# Nanobody design against a polymerase beta nucleotidyltransferase domain

The target was a polymerase beta nucleotidyltransferase domain-containing protein from Sphingobacteriaceae.

Target sequence: MTDYLKIVKEIILKRVPLRDYSVFLFGSRARATNHDKSDIDVGVWGNAPLSKFLKSDLQDELDESIVPYKIDVIDFYKASDEFKAQALQKIEIWSLSKDSKLNSEASPKL

Starting nanobody, numbered sequentially: QVQLVESGGGSVQAGGSLRLSCAASGYVSDIYIMGWFRQAPGKEREGVAALLIVFGVTYYADSVKGRFTVSLDNAKNTVYLQMNSLKPEDTALYYCAALNSNNVRPFAEGSYNYWGQGTQVTVSA

Folding the sequences together gives this model.
């Protein structure tokens, strides 16, 4: 059986600047409530918006892959606080940026 | 490999406030989330609050929303639980816990790898 999540993960982690952006699975597949044909929802979050050109190139490569499901790559930098709170209830972390560690200055204050 | 030490417990009258601390040491760079759990006598341990460190996102049990606040002092590797408007039903042994797994489920106590010894909070009527 083809592991489509592994293919999506490999494409995204290859193109996203992982030093600056964290990458995680959310939505029905992270909650284990998905059907076989459920969308794949991937969050990307850093201290700046993801480049529009990078996001477009990433989406094109995902669309050209053998993955038969809709793949939504969501930039959490611009997402509303309500959306973030709901989406982050259950996630699977694929990569953490250098600024996301416990003793990192990237941890929010306030 | 990670040690967690809670402090700040004590006795207080209803309506009072306490601040709990959880100091983390050892290999702390791999901790994704820190949580607070509590266990009252004769009851199962339950999640109270959690902080997803990478994003600063906080989670609260419905019973404590608006009264408790979790925060991080990253320089000290210490998570705090500010408890305001305390009620007798908040009386419990409070545990700090930490998780270094990719699967973030803030109140699933079985997923937490590291636990402190607990600090007692007693709220009298």

All structures and outcomes here were computed, not measured, and these predictions would need experiments to confirm them.

## The CDR2 and CDR3 loops

The first candidate made V54Q and R105P in the starting nanobody, the initial parent. Binder V54 had touched target L96 and S100, and binder R105 lay against the like-charged target K90. The calculation strongly disfavored the pair. No reliable binding mode emerged, and neither edit could be blamed alone.

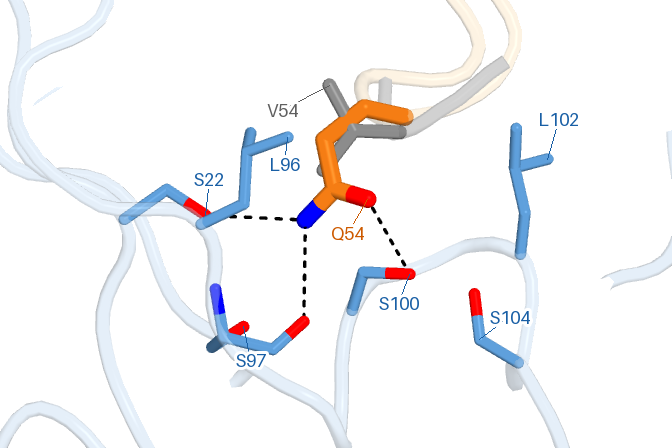
V54Q near target L96 and S100, with the old side chain gray, the new one orange and target residues blue. Only one of the repeated predictions is pictured each time, with dashes for its possible hydrogen bonds; a bond that most other predictions lack is treated as absent in the text.

P106I replaced a CDR3 proline that only grazed target Q89. This candidate far outperformed the parent in silico and took its place. The isoleucine rested against Q89, and their backbones formed a hydrogen bond, probably because the edit supplied the amide hydrogen that proline lacks. Binder L52 also reached target L88, while binder Y59 moved its hydrogen bond from the backbone of target L88 to that of A85.

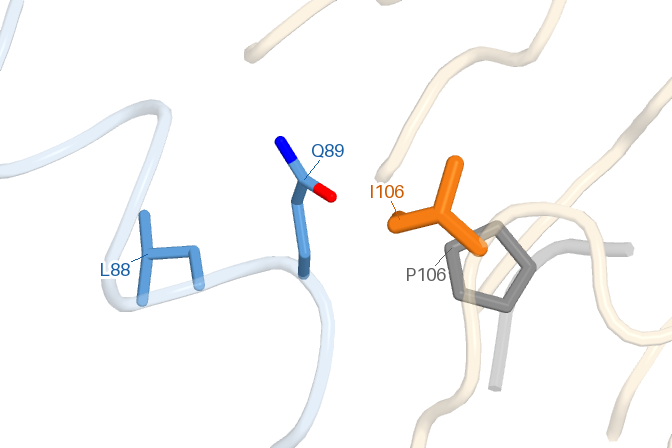
P106I beside target L88 and Q89.

F55W and I106Y came next. Binder F55 had nestled among target S22, F24, W45, L88 and L96, while binder I106 held target Q89. The candidate underperformed badly in silico and could not be placed with confidence. Either larger side chain may have crowded its site.

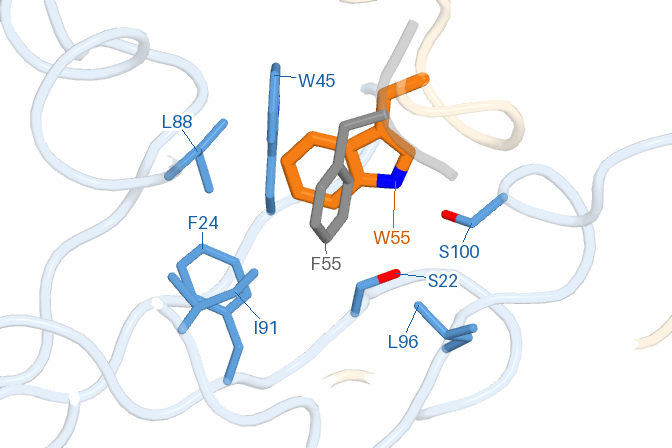
F55W laid onto the parent's pose, among target S22, F24, W45 and L88.

## Around target I91 and I93

Y32W enlarged a CDR1 ring lying against target I93 and L96. The calculation disfavored it. Tryptophan touched the same two residues, so the contacts did not explain the loss.

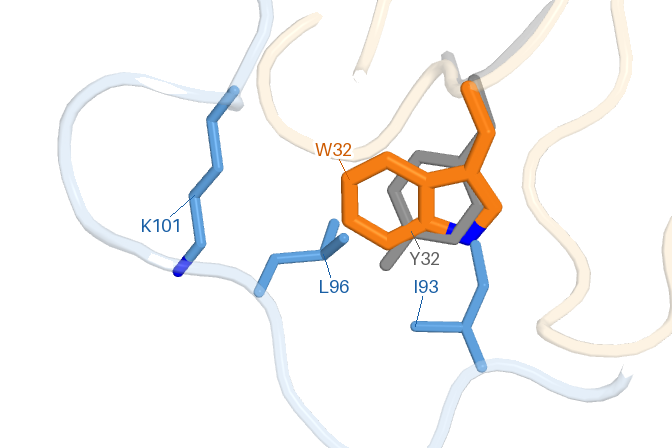
Y32W next to target I93 and L96.

V104R altered a valine that paired backbones with target I91 and contacted both I91 and I93. It fell far behind the parent in silico, with no dependable placement. A long, charged side chain probably suited this nonpolar strand surface poorly.

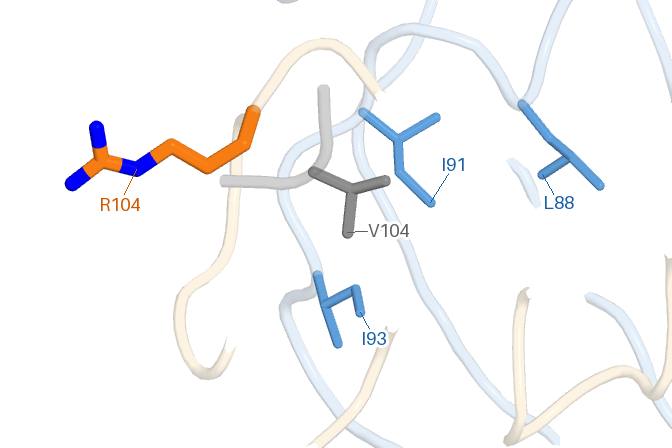
V104R overlaid on the parent's pose, near target I91 and I93.

N102Y and I106R changed two CDR3 residues whose backbones bonded to target I93 and Q89, respectively. Together they were heavily disfavored by the calculation. The complex became uncertain, perhaps because bulkier side chains disturbed the backbone pairing.

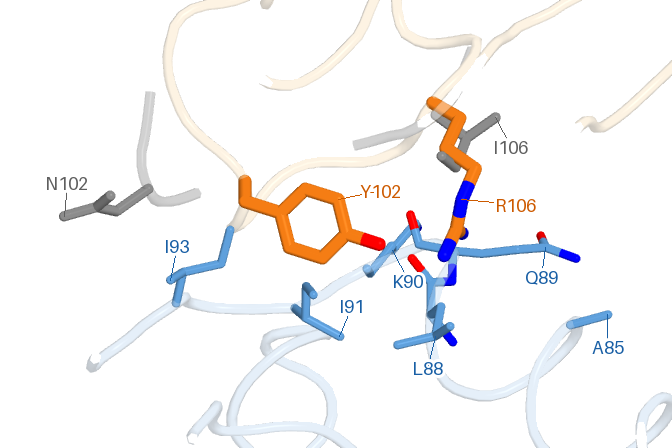
N102Y and I106R laid onto the parent's pose, along target Q89, I91 and I93.

N102W changed only the asparagine paired with target I93. It underperformed by a wide margin in silico. No convincing arrangement was found, suggesting that this position accommodated a large ring poorly.

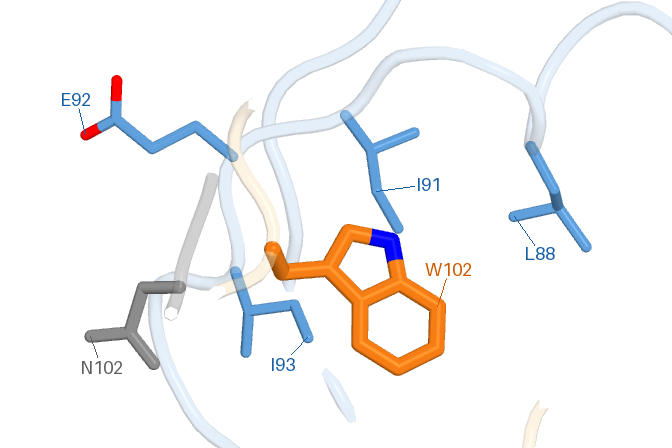
N102W superimposed on the parent's pose, by target E92 and I93.

## The flanks near target K90, L96 and L102

V54P and R105E were tried together. The valine had touched target L96, while the arginine lay against target K90 and bonded to the backbone of target A30. The calculation favored this candidate, which became the parent. In a shifted pose, the proline met target L96 and S100, and the glutamate formed a salt bridge with K90. Turning repulsion into attraction plausibly helped, as might a stiffer CDR2, but neither edit was tested alone.

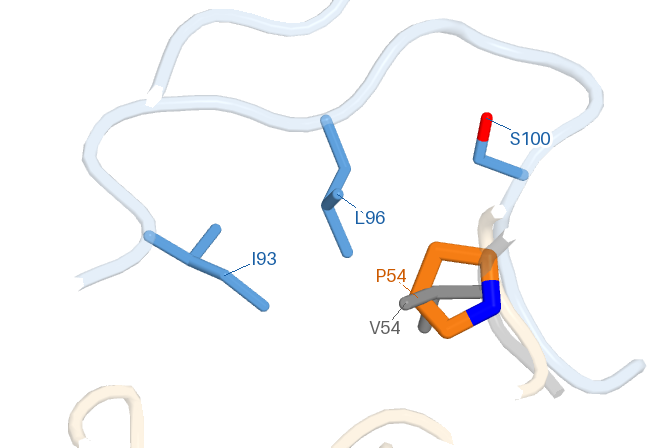
V54P beside target L96 and S100.

V28T and E105N replaced a CDR1 valine touching target L102 and S104 and the glutamate paired with target K90. The result underperformed the parent in silico. The binder moved, threonine found no lasting contact, and asparagine touched K90 without a salt bridge. Either loss could have mattered.

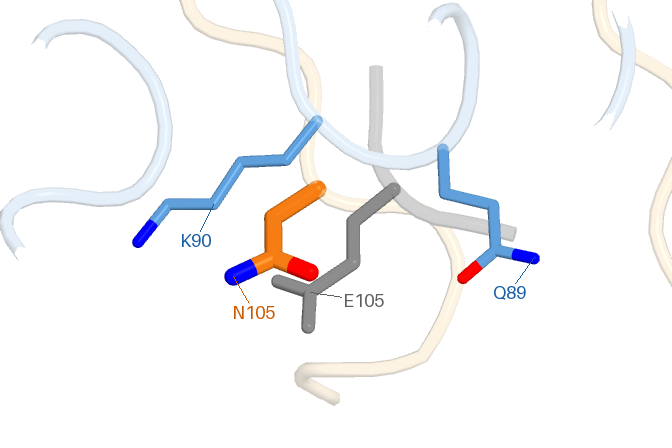
E105N near target Q89 and K90.

## CDR2 beside target W45

F55V shrank the residue contacting target S22, F24, W45 and L88. The calculation strongly disfavored it and gave no trustworthy complex. Valine was probably too small to span this largely hydrophobic patch.

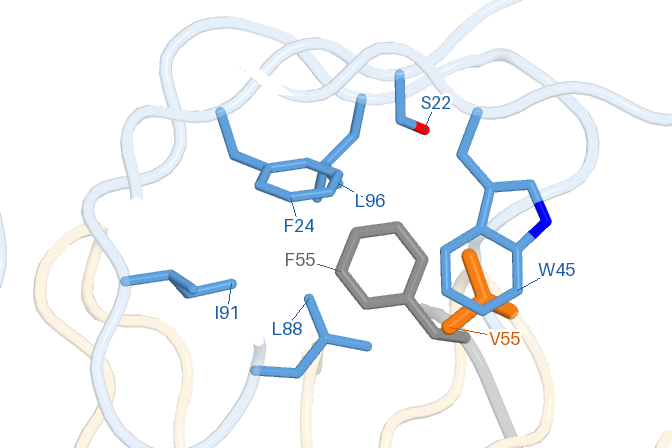
F55V facing target S22, F24, W45 and L88.

The next candidate combined V57L and Y59L. The valine had touched target W45, and the tyrosine had lain against target A85 and Q89, bonding to the A85 backbone. This pair underperformed in silico. Binder L57 reached target K84 and L88, while binder L59 kept the tyrosine's neighbors without its hydrogen bond. That loss, or binder F55 leaving target S22, may have outweighed new contacts with target K101 and L102.

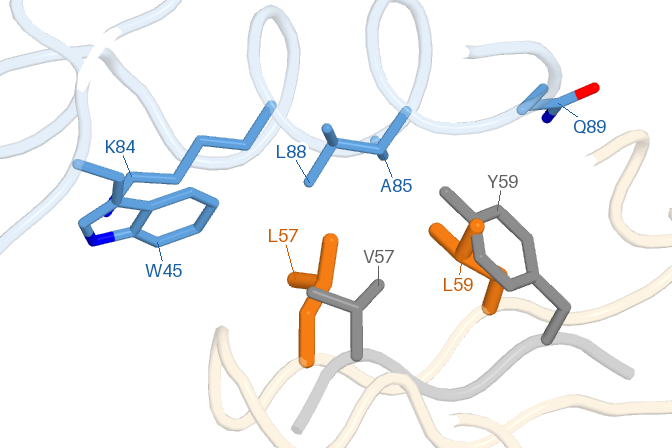
V57L and Y59L among target W45, K84, A85, L88 and Q89.

## The rim at target E92 and L102

N103W replaced a CDR3 residue that only brushed target I91 and E92. The calculation rated it about level with the parent, which was retained. Tryptophan settled against E92, apparently adding little.

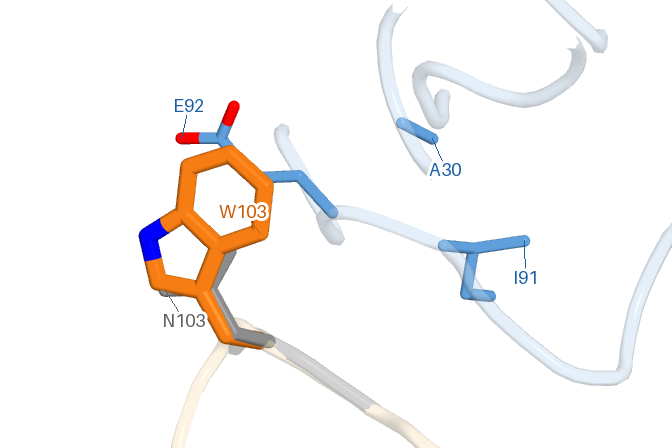
N103W near target I91 and E92.

I31T changed a CDR1 isoleucine resting on target L102. It outperformed the parent in silico and was carried forward. Threonine merely skimmed target S104, so the contacts offered no clear explanation, though a smaller, polar residue may have suited this edge.

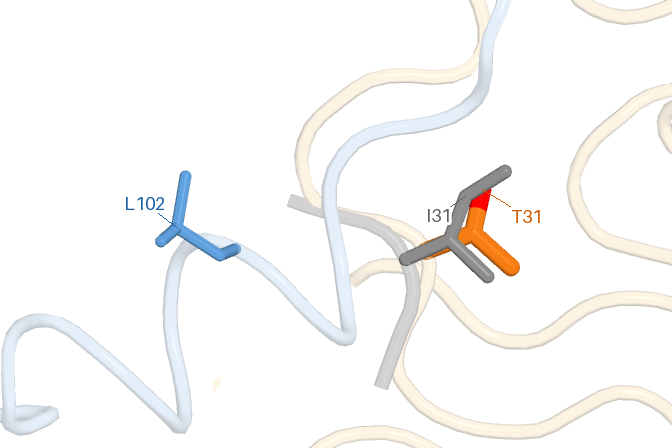
I31T beside target L102.

## The target helix at A85 and neighboring strands

Y59R replaced the tyrosine that contacted target A85 and Q89 and bonded to the A85 backbone. It was sharply disfavored by the calculation. Arginine kept the A85 interactions but lost Q89, and as the pose shifted, binder F55 left target L88. The hydrogen bond alone seemed insufficient to seat CDR2.

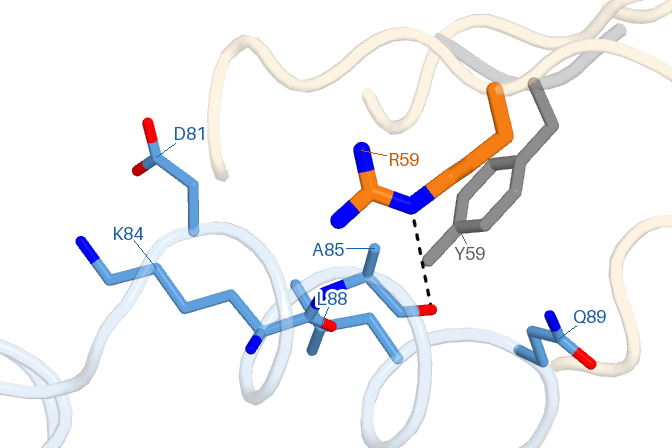
Y59R by target A85, L88 and Q89.

F55S and Y59W changed both the ring lying among target S22, F24, W45, L88 and L96 and the ring against target A85 and Q89. In silico, this candidate greatly underperformed. It had no well-defined placement, possibly because serine left the hydrophobic patch uncovered, although either edit could have contributed.

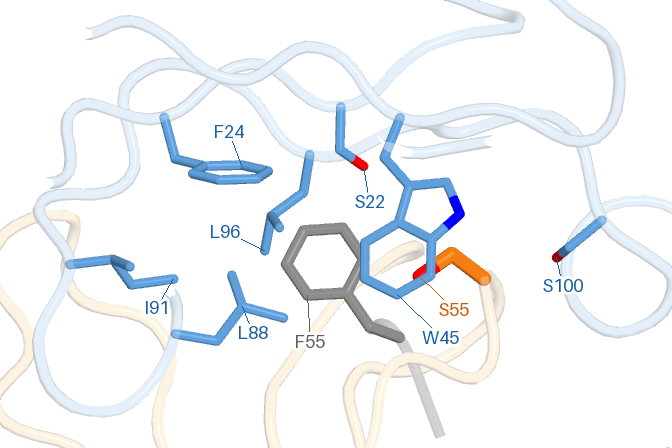
F55S facing target F24, W45, L88 and L96.

N102Y, now alone, altered the residue paired with target I93. The calculation strongly disfavored it. The backbone bond and I93 contact survived, but the binder shifted and its F55 lost target L96. As with tryptophan, bulk here may have been hard to fit without disturbing the wider interface.

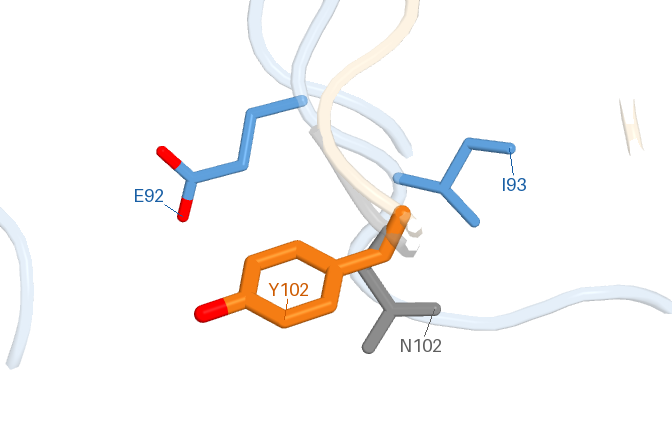
N102Y beside target E92 and I93.

F55I put a branched side chain where the ring had met target S22, F24, W45, L88 and L96. It came out far below the parent in silico, without a credible binding mode. Hydrophobicity alone apparently could not replace phenylalanine's size and flat shape.

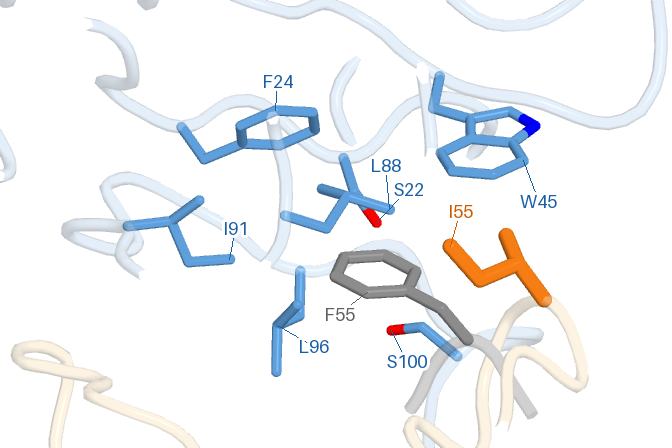
F55I among target S22, F24, W45 and L96.

Y59W, on its own, enlarged the ring at target A85 and Q89. It was heavily disfavored by the calculation. Tryptophan kept the hydrogen bond and the Q89 contact but leaned on target L88 instead of A85. In the shifted pose, binder F55 lost target L88 and binder P54 lost its backbone hydrogen bond to target S100, suggesting that the larger ring displaced CDR2.

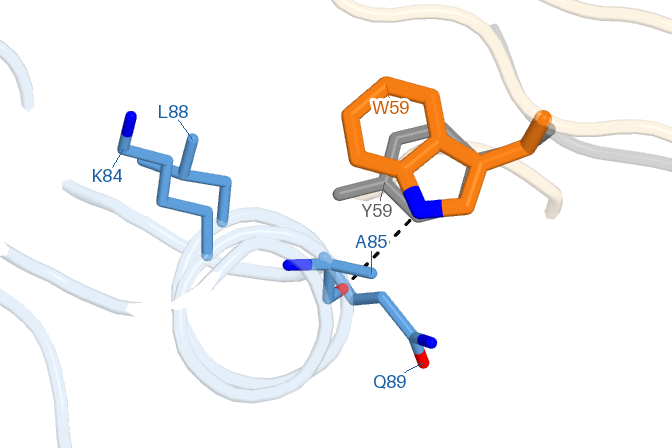
Y59W near target A85, L88 and Q89.

## The whole interface

The best design carried I31T, V54P, R105E and P106I. It far outperformed the starting nanobody in silico, and its interface was predicted with confidence.

Final sequence: QVQLVESGGGSVQAGGSLRLSCAASGYVSDTYIMGWFRQAPGKEREGVAALLIPFGVTYYADSVKGRFTVSLDNAKNTVYLQMNSLKPEDTALYYCAALNSNNVEIFAEGSYNYWGQGTQVTVSA

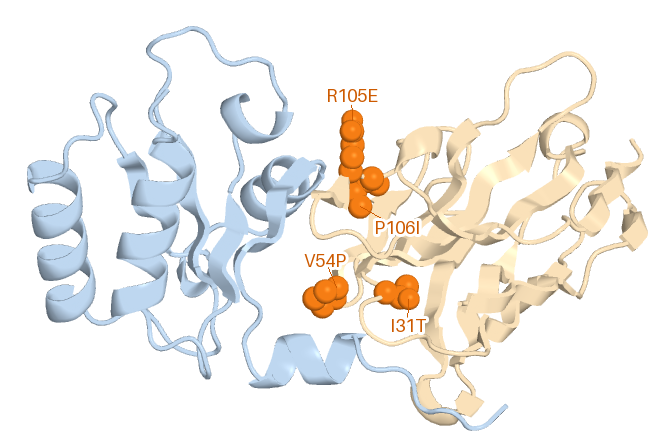
The final complex, with the target pale blue, the binder pale orange and the side chains changed from the start as orange spheres.

The predictions favored a binder anchored by two CDR2 rings. Binder F55 covered target S22, F24, W45, L88 and L96, and every candidate replacing it fared much worse. At binder position 59, only tyrosine among the residues tried combined the hydrogen bond to target A85 with close contact to both A85 and Q89. In CDR1, tyrosine was preferred to tryptophan at position 32, and threonine to isoleucine at 31.

In CDR3, the predictions favored backbone pairing of binder N102, V104 and I106 with target I93, I91 and Q89, respectively. That argued for keeping a compact residue at 102 and branched nonpolar ones at 104 and 106, while avoiding large rings at 102, arginine at 104 and proline at 106. Binder E105 near target K90 was favored together with binder P54, although the final model showed contact with K90 without a clear salt bridge. Extra bulk brought no predicted gain at binder position 103 and was costly at 32, 59 and 102.